How does an antibody grip a patch crowded with charges of both signs? The target, the head closure knob, offers lysines and arginines among acidic side chains, along with a tryptophan. Every charged or polar group buried there gives up water and needs a suitable partner in return.

Target sequence: MRYDKKICFVKKSSDPVYNEETGNYDEAEQHREWRSCLISDMGVEMMNFLFGTVESGAKTIALPGSVHIAYDYLEDEEGRRYKAELRQEARHDTIYQVKRLQ

Starting antibody Fv: VH: EVQLVQSGAEVKKPGESLKISCKGSGYTFTDRQIHWVRQAPGQRLEWMGSIDPNDGGTAYNQKFKDRFVFSLDTSVSTAYLQISSLKAEDTAVYYCARLENLALNYWGQGTTVTVSS VL: DIQMTQSPSSVSASVGDRVTITCSASQGIEDFLNWYQQKPGKAPKLLIYHASTLQSGVPSRFSGSGSGTDFTLTISSLQPEDFATYYCQYSDSTKRTFGGGTKLEIK

Numbering runs sequentially along each chain shown, and antibody residues are marked heavy or light. All structures and effects on binding are a model's predictions, not measurements. Each step is compared with the baseline, the best design so far.

## Step 1: heavy 99

Problem: Tag heavy leucine 99 to arginine as predicted better, worse or a tie.

Solution: Far worse. Leu99, in CDR-H3, packs against target Glu78, while the arginine variant has no reliable modelled pose. Despite the acid nearby, a long, charged side chain may fit this spot poorly. The baseline stays.

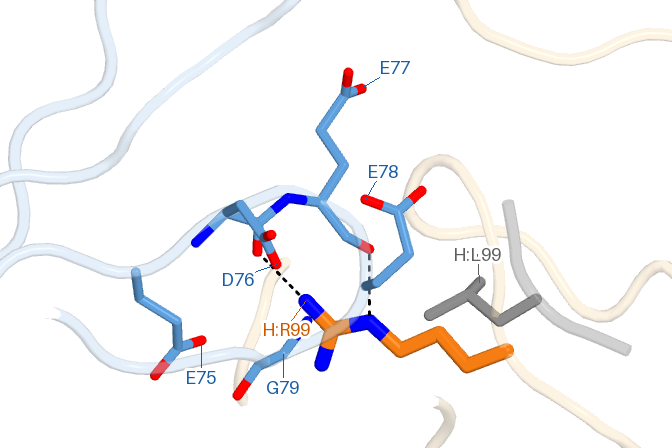
Heavy leucine 99 to arginine near target Glu77 and Glu78, with the old side chain gray, the new one orange and target residues blue. Each close-up shows one of several predicted models, with close polar atoms joined by dashes; the text follows the consensus of the predictions, so the two can differ.

## Step 2: heavy 54, light 93

Problem: Are heavy asparagine 54 to leucine and light serine 93 to proline predicted to be harmful or helpful together?

Solution: Harmful, apparently. Heavy 54, in CDR-H2, goes from grazing target Arg100 to packing on Arg80. Light Ser93, in CDR-L3, hydrogen-bonds to target Arg32 and rests on Trp34, whereas proline only brushes them. Those losses may outweigh the gains, which include a salt bridge from heavy Arg32 to target Glu78. Neither substitution is kept.

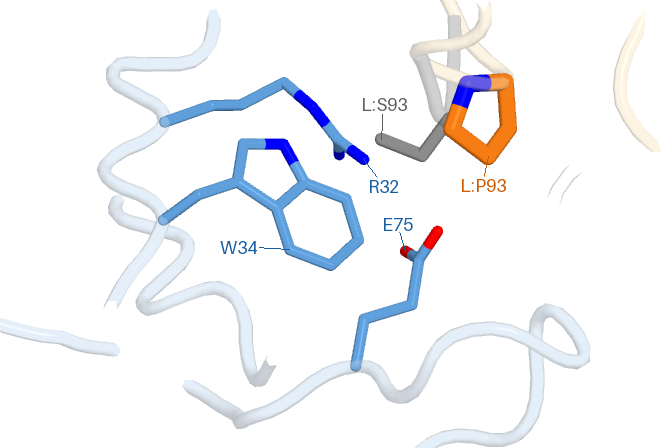
Light serine 93 to proline beside target Arg32, Trp34 and Glu75.

## Step 3: heavy 102

Problem: Say plainly whether heavy leucine 102 to threonine helps or harms predicted binding.

Solution: It harms, greatly. Leu102, in CDR-H3, packs against target Trp34 and Glu77 and shares a backbone hydrogen bond with Glu77. Threonine gives no dependable pose, probably because a shorter, polar side chain cannot fill that space. Leucine stays.

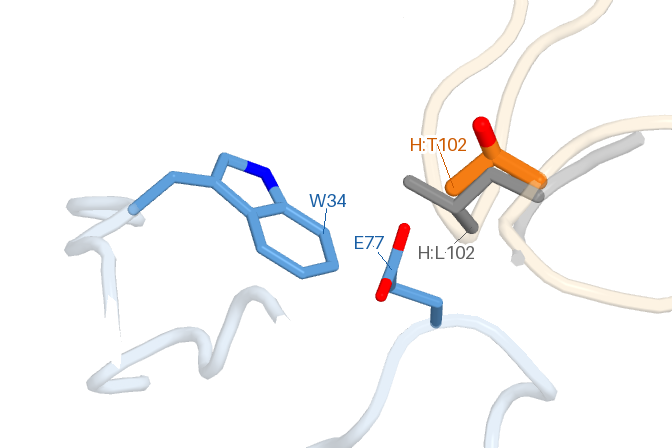
Heavy leucine 102 to threonine beside target Trp34 and Glu77.

## Step 4: heavy 32 and 99

Problem: Is the expected tag better, worse or tie for heavy arginine 32 to aspartate with heavy leucine 99 to tyrosine?

Solution: Worse. Heavy Arg32, in CDR-H1, packs on target Glu78 but sits near the like charge of Arg80. Aspartate forms a salt bridge with Arg80 instead, and Tyr99 packs on Glu78 as leucine does. The pose shifts, however, and these contacts do not explain the decline. Both substitutions are dropped.

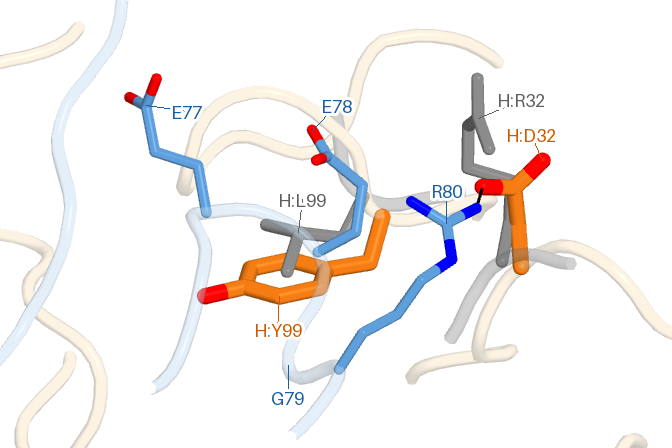
Heavy leucine 99 to tyrosine and arginine 32 to aspartate near target Glu78 and Arg80.

## Step 5: light 32

Problem: Is light phenylalanine 32 to isoleucine harmful or helpful in the prediction?

Solution: Helpful, apparently. Phe32, in CDR-L1, packs on target Lys6 and Trp34, and isoleucine keeps only Trp34. Light Ser93 loses its Trp34 packing, but light Asp92 gains a salt bridge with target Arg32 and a hydrogen bond to Trp34. The smaller hydrophobic side chain may let CDR-L3 settle into these interactions. This becomes the baseline.

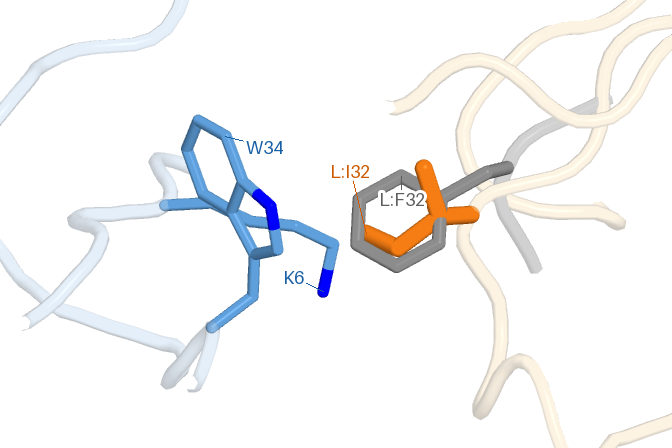
Light phenylalanine 32 to isoleucine beside target Lys6 and Trp34.

## Step 6: light 30 and 31

Problem: Do light glutamate 30 to lysine and light aspartate 31 to tyrosine help or harm modelled binding?

Solution: They harm it badly, leaving no trustworthy pose. In the baseline these CDR-L1 acids form salt bridges, Glu30 with target Arg35 and Asp31 with Lys6. Reversing one charge and removing the other plausibly spoils the match to this basic surface. Both acids stay.

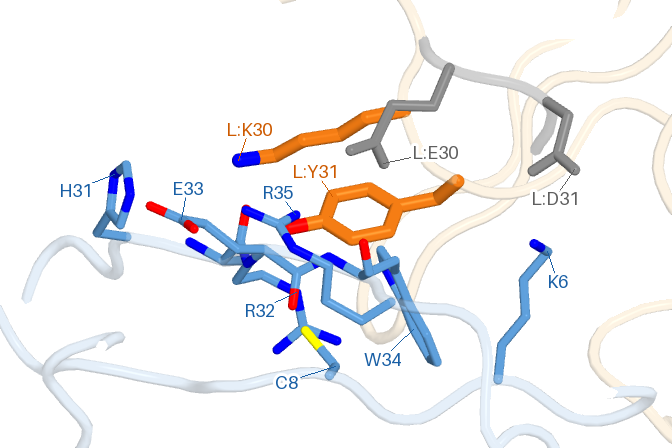
Light aspartate 31 to tyrosine and glutamate 30 to lysine, laid onto the baseline pose near target Lys6 and Arg35.

## Step 7: heavy 33, light 93

Problem: Tag heavy glutamine 33 to tyrosine with light serine 93 to aspartate: predicted better, worse or tie?

Solution: Worse. Heavy Gln33, in CDR-H1, hardly reaches the target, while tyrosine packs on Gly79 and hydrogen-bonds to its backbone. Light Ser93, however, bonds to target Arg32 and Glu75 in this baseline, and aspartate holds no stable contact. Repulsion from Glu75 may contribute. The baseline stands.

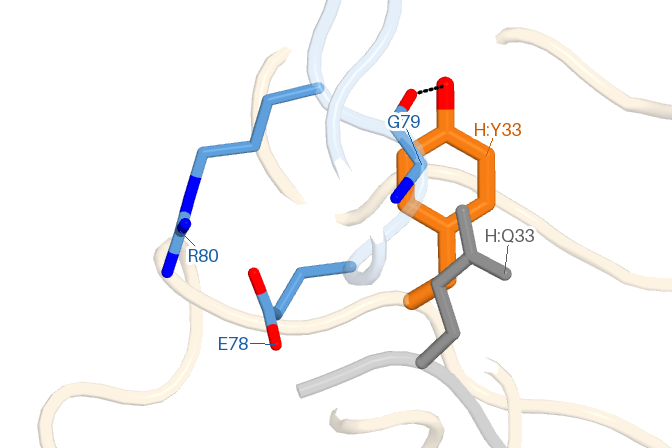
Heavy glutamine 33 to tyrosine near target Glu78, Gly79 and Arg80.

## Step 8: heavy 32, light 31

Problem: Is heavy arginine 32 to serine with light aspartate 31 to proline expected to be harmful or helpful?

Solution: Very harmful, apparently, and the pose becomes uncertain. Serine removes the like charge near target Arg80 but offers little to pack on Glu78. Proline cannot replace the salt bridge to target Lys6 and may strain CDR-L1. Either could be responsible, and neither is kept.

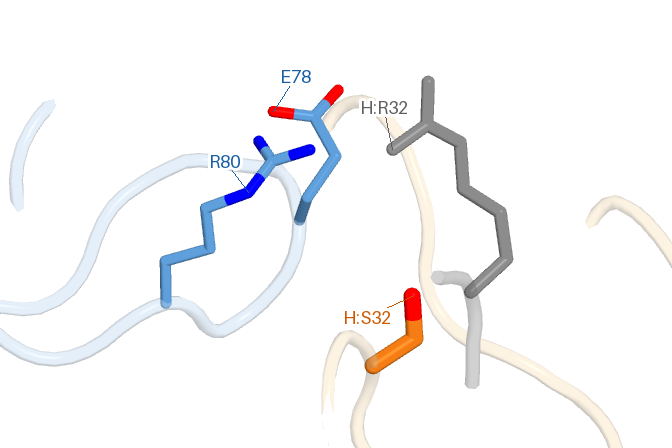
Heavy arginine 32 to serine beside target Glu78 and Arg80.

## Step 9: light 30

Problem: Say plainly whether light glutamate 30 to arginine helps or harms predicted binding.

Solution: It harms severely, and no convincing pose emerges. The substitution puts a positive charge where Glu30 pairs with target Arg35, so attraction presumably becomes repulsion. Coming alone, it suggests that the similar reversal could account for step 6. Glutamate stays.

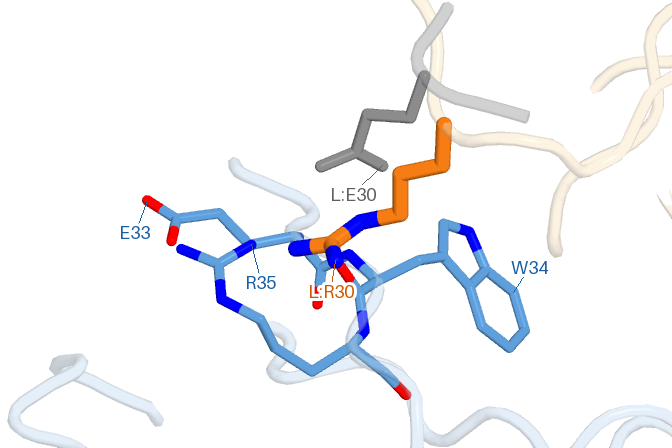
Light glutamate 30 to arginine, laid onto the baseline pose near target Trp34 and Arg35.

## Step 10: heavy 32, 54 and 101

Problem: In the heavy chain, arginine 32 to phenylalanine, asparagine 54 to histidine and asparagine 101 to serine come together. Is the predicted tag better, worse or tie?

Solution: Better. Phe32 keeps the packing on target Glu78 without setting a positive charge beside Arg80. His54 packs on target Arg100, which asparagine only skims. Ser101, in CDR-H3, retains the backbone hydrogen bond to Glu78. Less repulsion and added packing may both help, though the credit cannot be divided. All three enter the baseline.

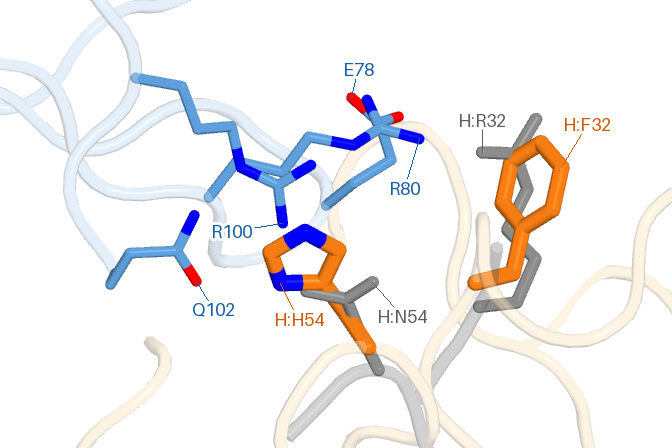
Heavy arginine 32 to phenylalanine and asparagine 54 to histidine near target Glu78, Arg80 and Arg100.

## Step 11: heavy 102, light 31 and 93

Problem: Are heavy leucine 102 to isoleucine, light aspartate 31 to leucine and light serine 93 to glutamate harmful or helpful as modelled?

Solution: Strongly harmful, it seems, with no settled pose. Isoleucine branches earlier than leucine and may fit poorly against target Trp34 and Glu77. Light Leu31 cannot bridge to target Lys6, and light Glu93 brings an acid toward Glu75. The cause is not isolated, and the baseline stays.

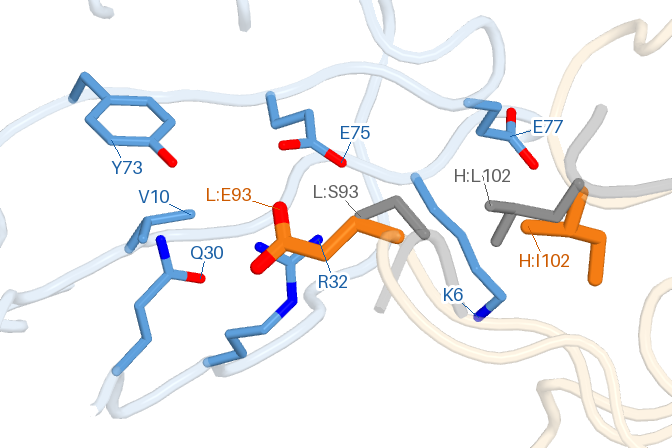
Light serine 93 to glutamate and heavy leucine 102 to isoleucine, laid onto the baseline pose near target Arg32, Glu75 and Glu77.

## Step 12: heavy 32, 100 and 102

Problem: Do the heavy substitutions phenylalanine 32 to alanine, glutamate 100 to aspartate and leucine 102 to serine help or harm expected binding?

Solution: They harm it greatly, and the antibody cannot be placed reliably. Alanine and serine remove bulk that packs on target Glu78, Trp34 and Glu77, a likely cost. Heavy 100, in CDR-H3, shortens but keeps the negative charge that sits near Glu78 in the baseline. None is retained.

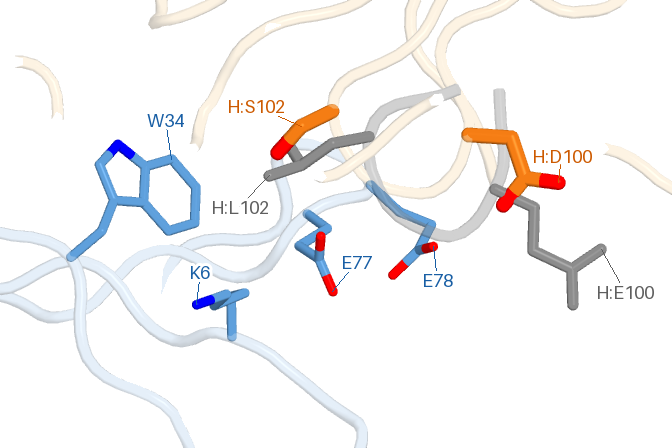
Heavy leucine 102 to serine and glutamate 100 to aspartate near target Trp34, Glu77 and Glu78.

## Step 13: heavy 102, light 93

Problem: Tag heavy leucine 102 to asparagine with light serine 93 to arginine as predicted better, worse or a tie.

Solution: Far worse, and in a different pose. Heavy 102 leaves target Trp34 and Glu77 to pack on Glu78 and hydrogen-bond to its backbone. Light 93 trades its bonds to target Arg32 and Glu75 for packing on Glu77. The new contacts seem a poor replacement for the original fit, and both substitutions are dropped.

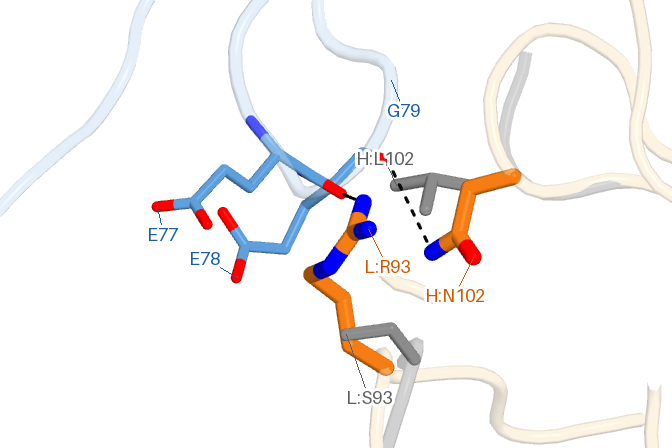
Heavy leucine 102 to asparagine and light serine 93 to arginine near target Glu77 and Glu78, with the old antibody laid onto the new pose.

## Step 14: heavy 32, light 32 and 93

Problem: Are heavy phenylalanine 32 to tryptophan, light isoleucine 32 to methionine and light serine 93 to aspartate predicted to be harmful or helpful?

Solution: Very harmful, apparently, with no credible pose. Tryptophan may crowd target Glu78, and flexible methionine may support Trp34 less well than isoleucine. Aspartate again replaces a hydroxyl bonded to target Arg32 and Glu75. Any of these could matter, and the baseline holds.

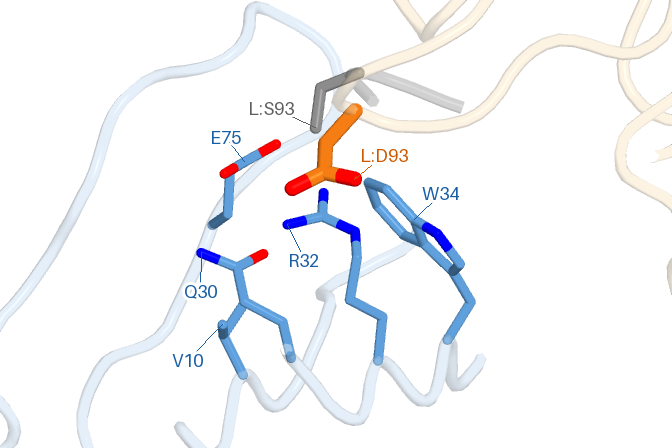
Light serine 93 to aspartate, laid onto the baseline pose near target Arg32, Trp34 and Glu75.

## Step 15: heavy 54, light 92

Problem: Say plainly whether heavy histidine 54 to serine with light aspartate 92 to tyrosine helps or harms modelled binding.

Solution: It harms badly, leaving the pose unresolved. Serine lacks the ring that packs on target Arg100. Tyrosine replaces a small acid that bridges to target Arg32 and hydrogen-bonds to Trp34. Both losses probably count, and neither substitution is kept.

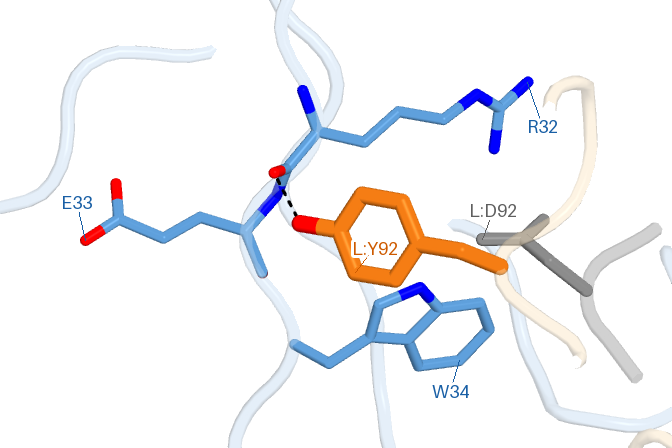
Light aspartate 92 to tyrosine near target Arg32 and Trp34.

## Step 16: light 92

Problem: Which predicted tag suits light aspartate 92 to glutamine: better, worse or tie?

Solution: Worse. Glutamine still packs on target Trp34, but the hydrogen bond to it and the salt bridge with Arg32 disappear. This lone substitution suggests that a short, negatively charged side chain matters here. Aspartate stays.

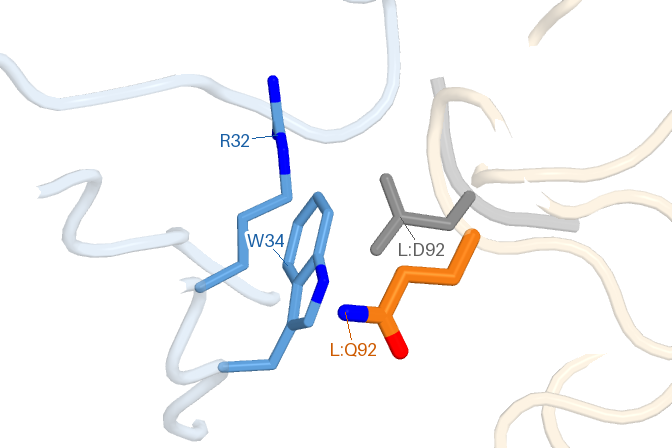
Light aspartate 92 to glutamine beside target Arg32 and Trp34.

## Step 17: heavy 101, light 93

Problem: Is heavy serine 101 to arginine with light serine 93 to alanine expected to be harmful or helpful?

Solution: Helpful, apparently. Heavy Arg101 keeps the backbone hydrogen bond to target Glu78, adds a salt bridge with Glu77 and bonds to the backbone of Asp4. Light Ala93 gives up serine's hydrogen bonds and packs on target Arg32, while light Asp92 now lies near the like charge of Glu75. Arginine's reach plausibly outweighs the costs, though neither substitution is tested alone. Both are kept.

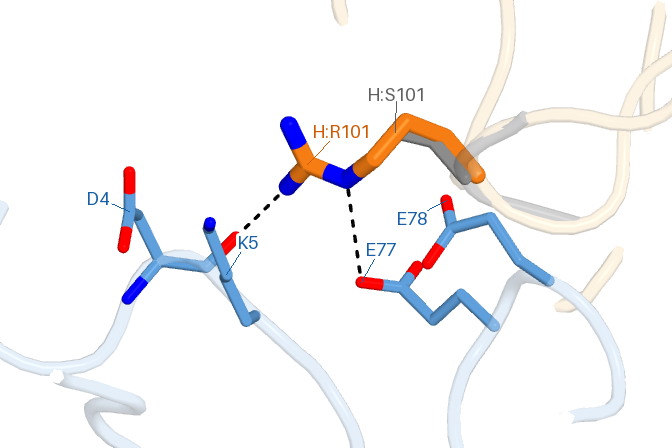
Heavy serine 101 to arginine near target Asp4, Glu77 and Glu78.

## What the target wants

The design from step 17 is the best overall, predicted to be far better than the start and with a confidently modelled interface. It carries heavy Phe32, His54 and Arg101 with light Ile32 and Ala93.

Final antibody Fv: VH: EVQLVQSGAEVKKPGESLKISCKGSGYTFTDFQIHWVRQAPGQRLEWMGSIDPHDGGTAYNQKFKDRFVFSLDTSVSTAYLQISSLKAEDTAVYYCARLERLALNYWGQGTTVTVSS VL: DIQMTQSPSSVSASVGDRVTITCSASQGIEDILNWYQQKPGKAPKLLIYHASTLQSGVPSRFSGSGSGTDFTLTISSLQPEDFATYYCQYSDATKRTFGGGTKLEIK

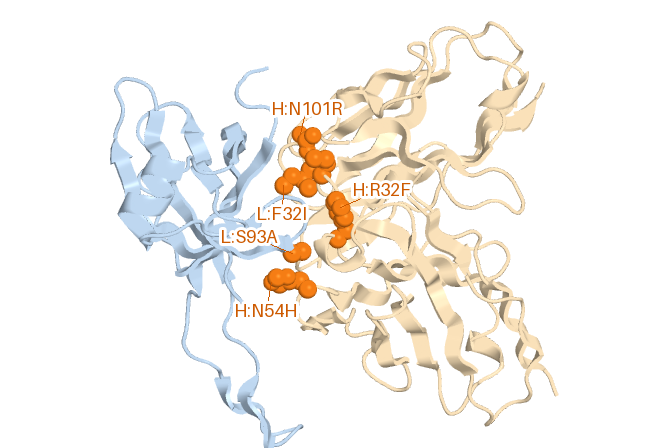
The whole final complex, with the target pale blue, the antibody pale orange and side chains that differ from the start as orange spheres.

The predictions favor hydrophobic packing from heavy Leu102 and light Ile32 on target Trp34, and from heavy Leu99 and Phe32 on Glu78. They favor acids at light 30, 31 and 92, facing target Arg35, Lys6 and Arg32, although light 31 is never varied alone. Light His50, against target Lys6 and Glu77, and heavy Asp31, bonded through its backbone to Arg80, also contribute contacts but go untested.

On evidence from combined substitutions, the predictions also favor an uncharged ring at heavy 32, histidine at heavy 54 against target Arg100, arginine at heavy 101 reaching Glu77, and a small neutral residue at light 93. They disfavor a positive charge at light 30 or heavy 99, a small or polar replacement for heavy Leu102, loss of the acid at light 92 and, less certainly, either charge at light 93.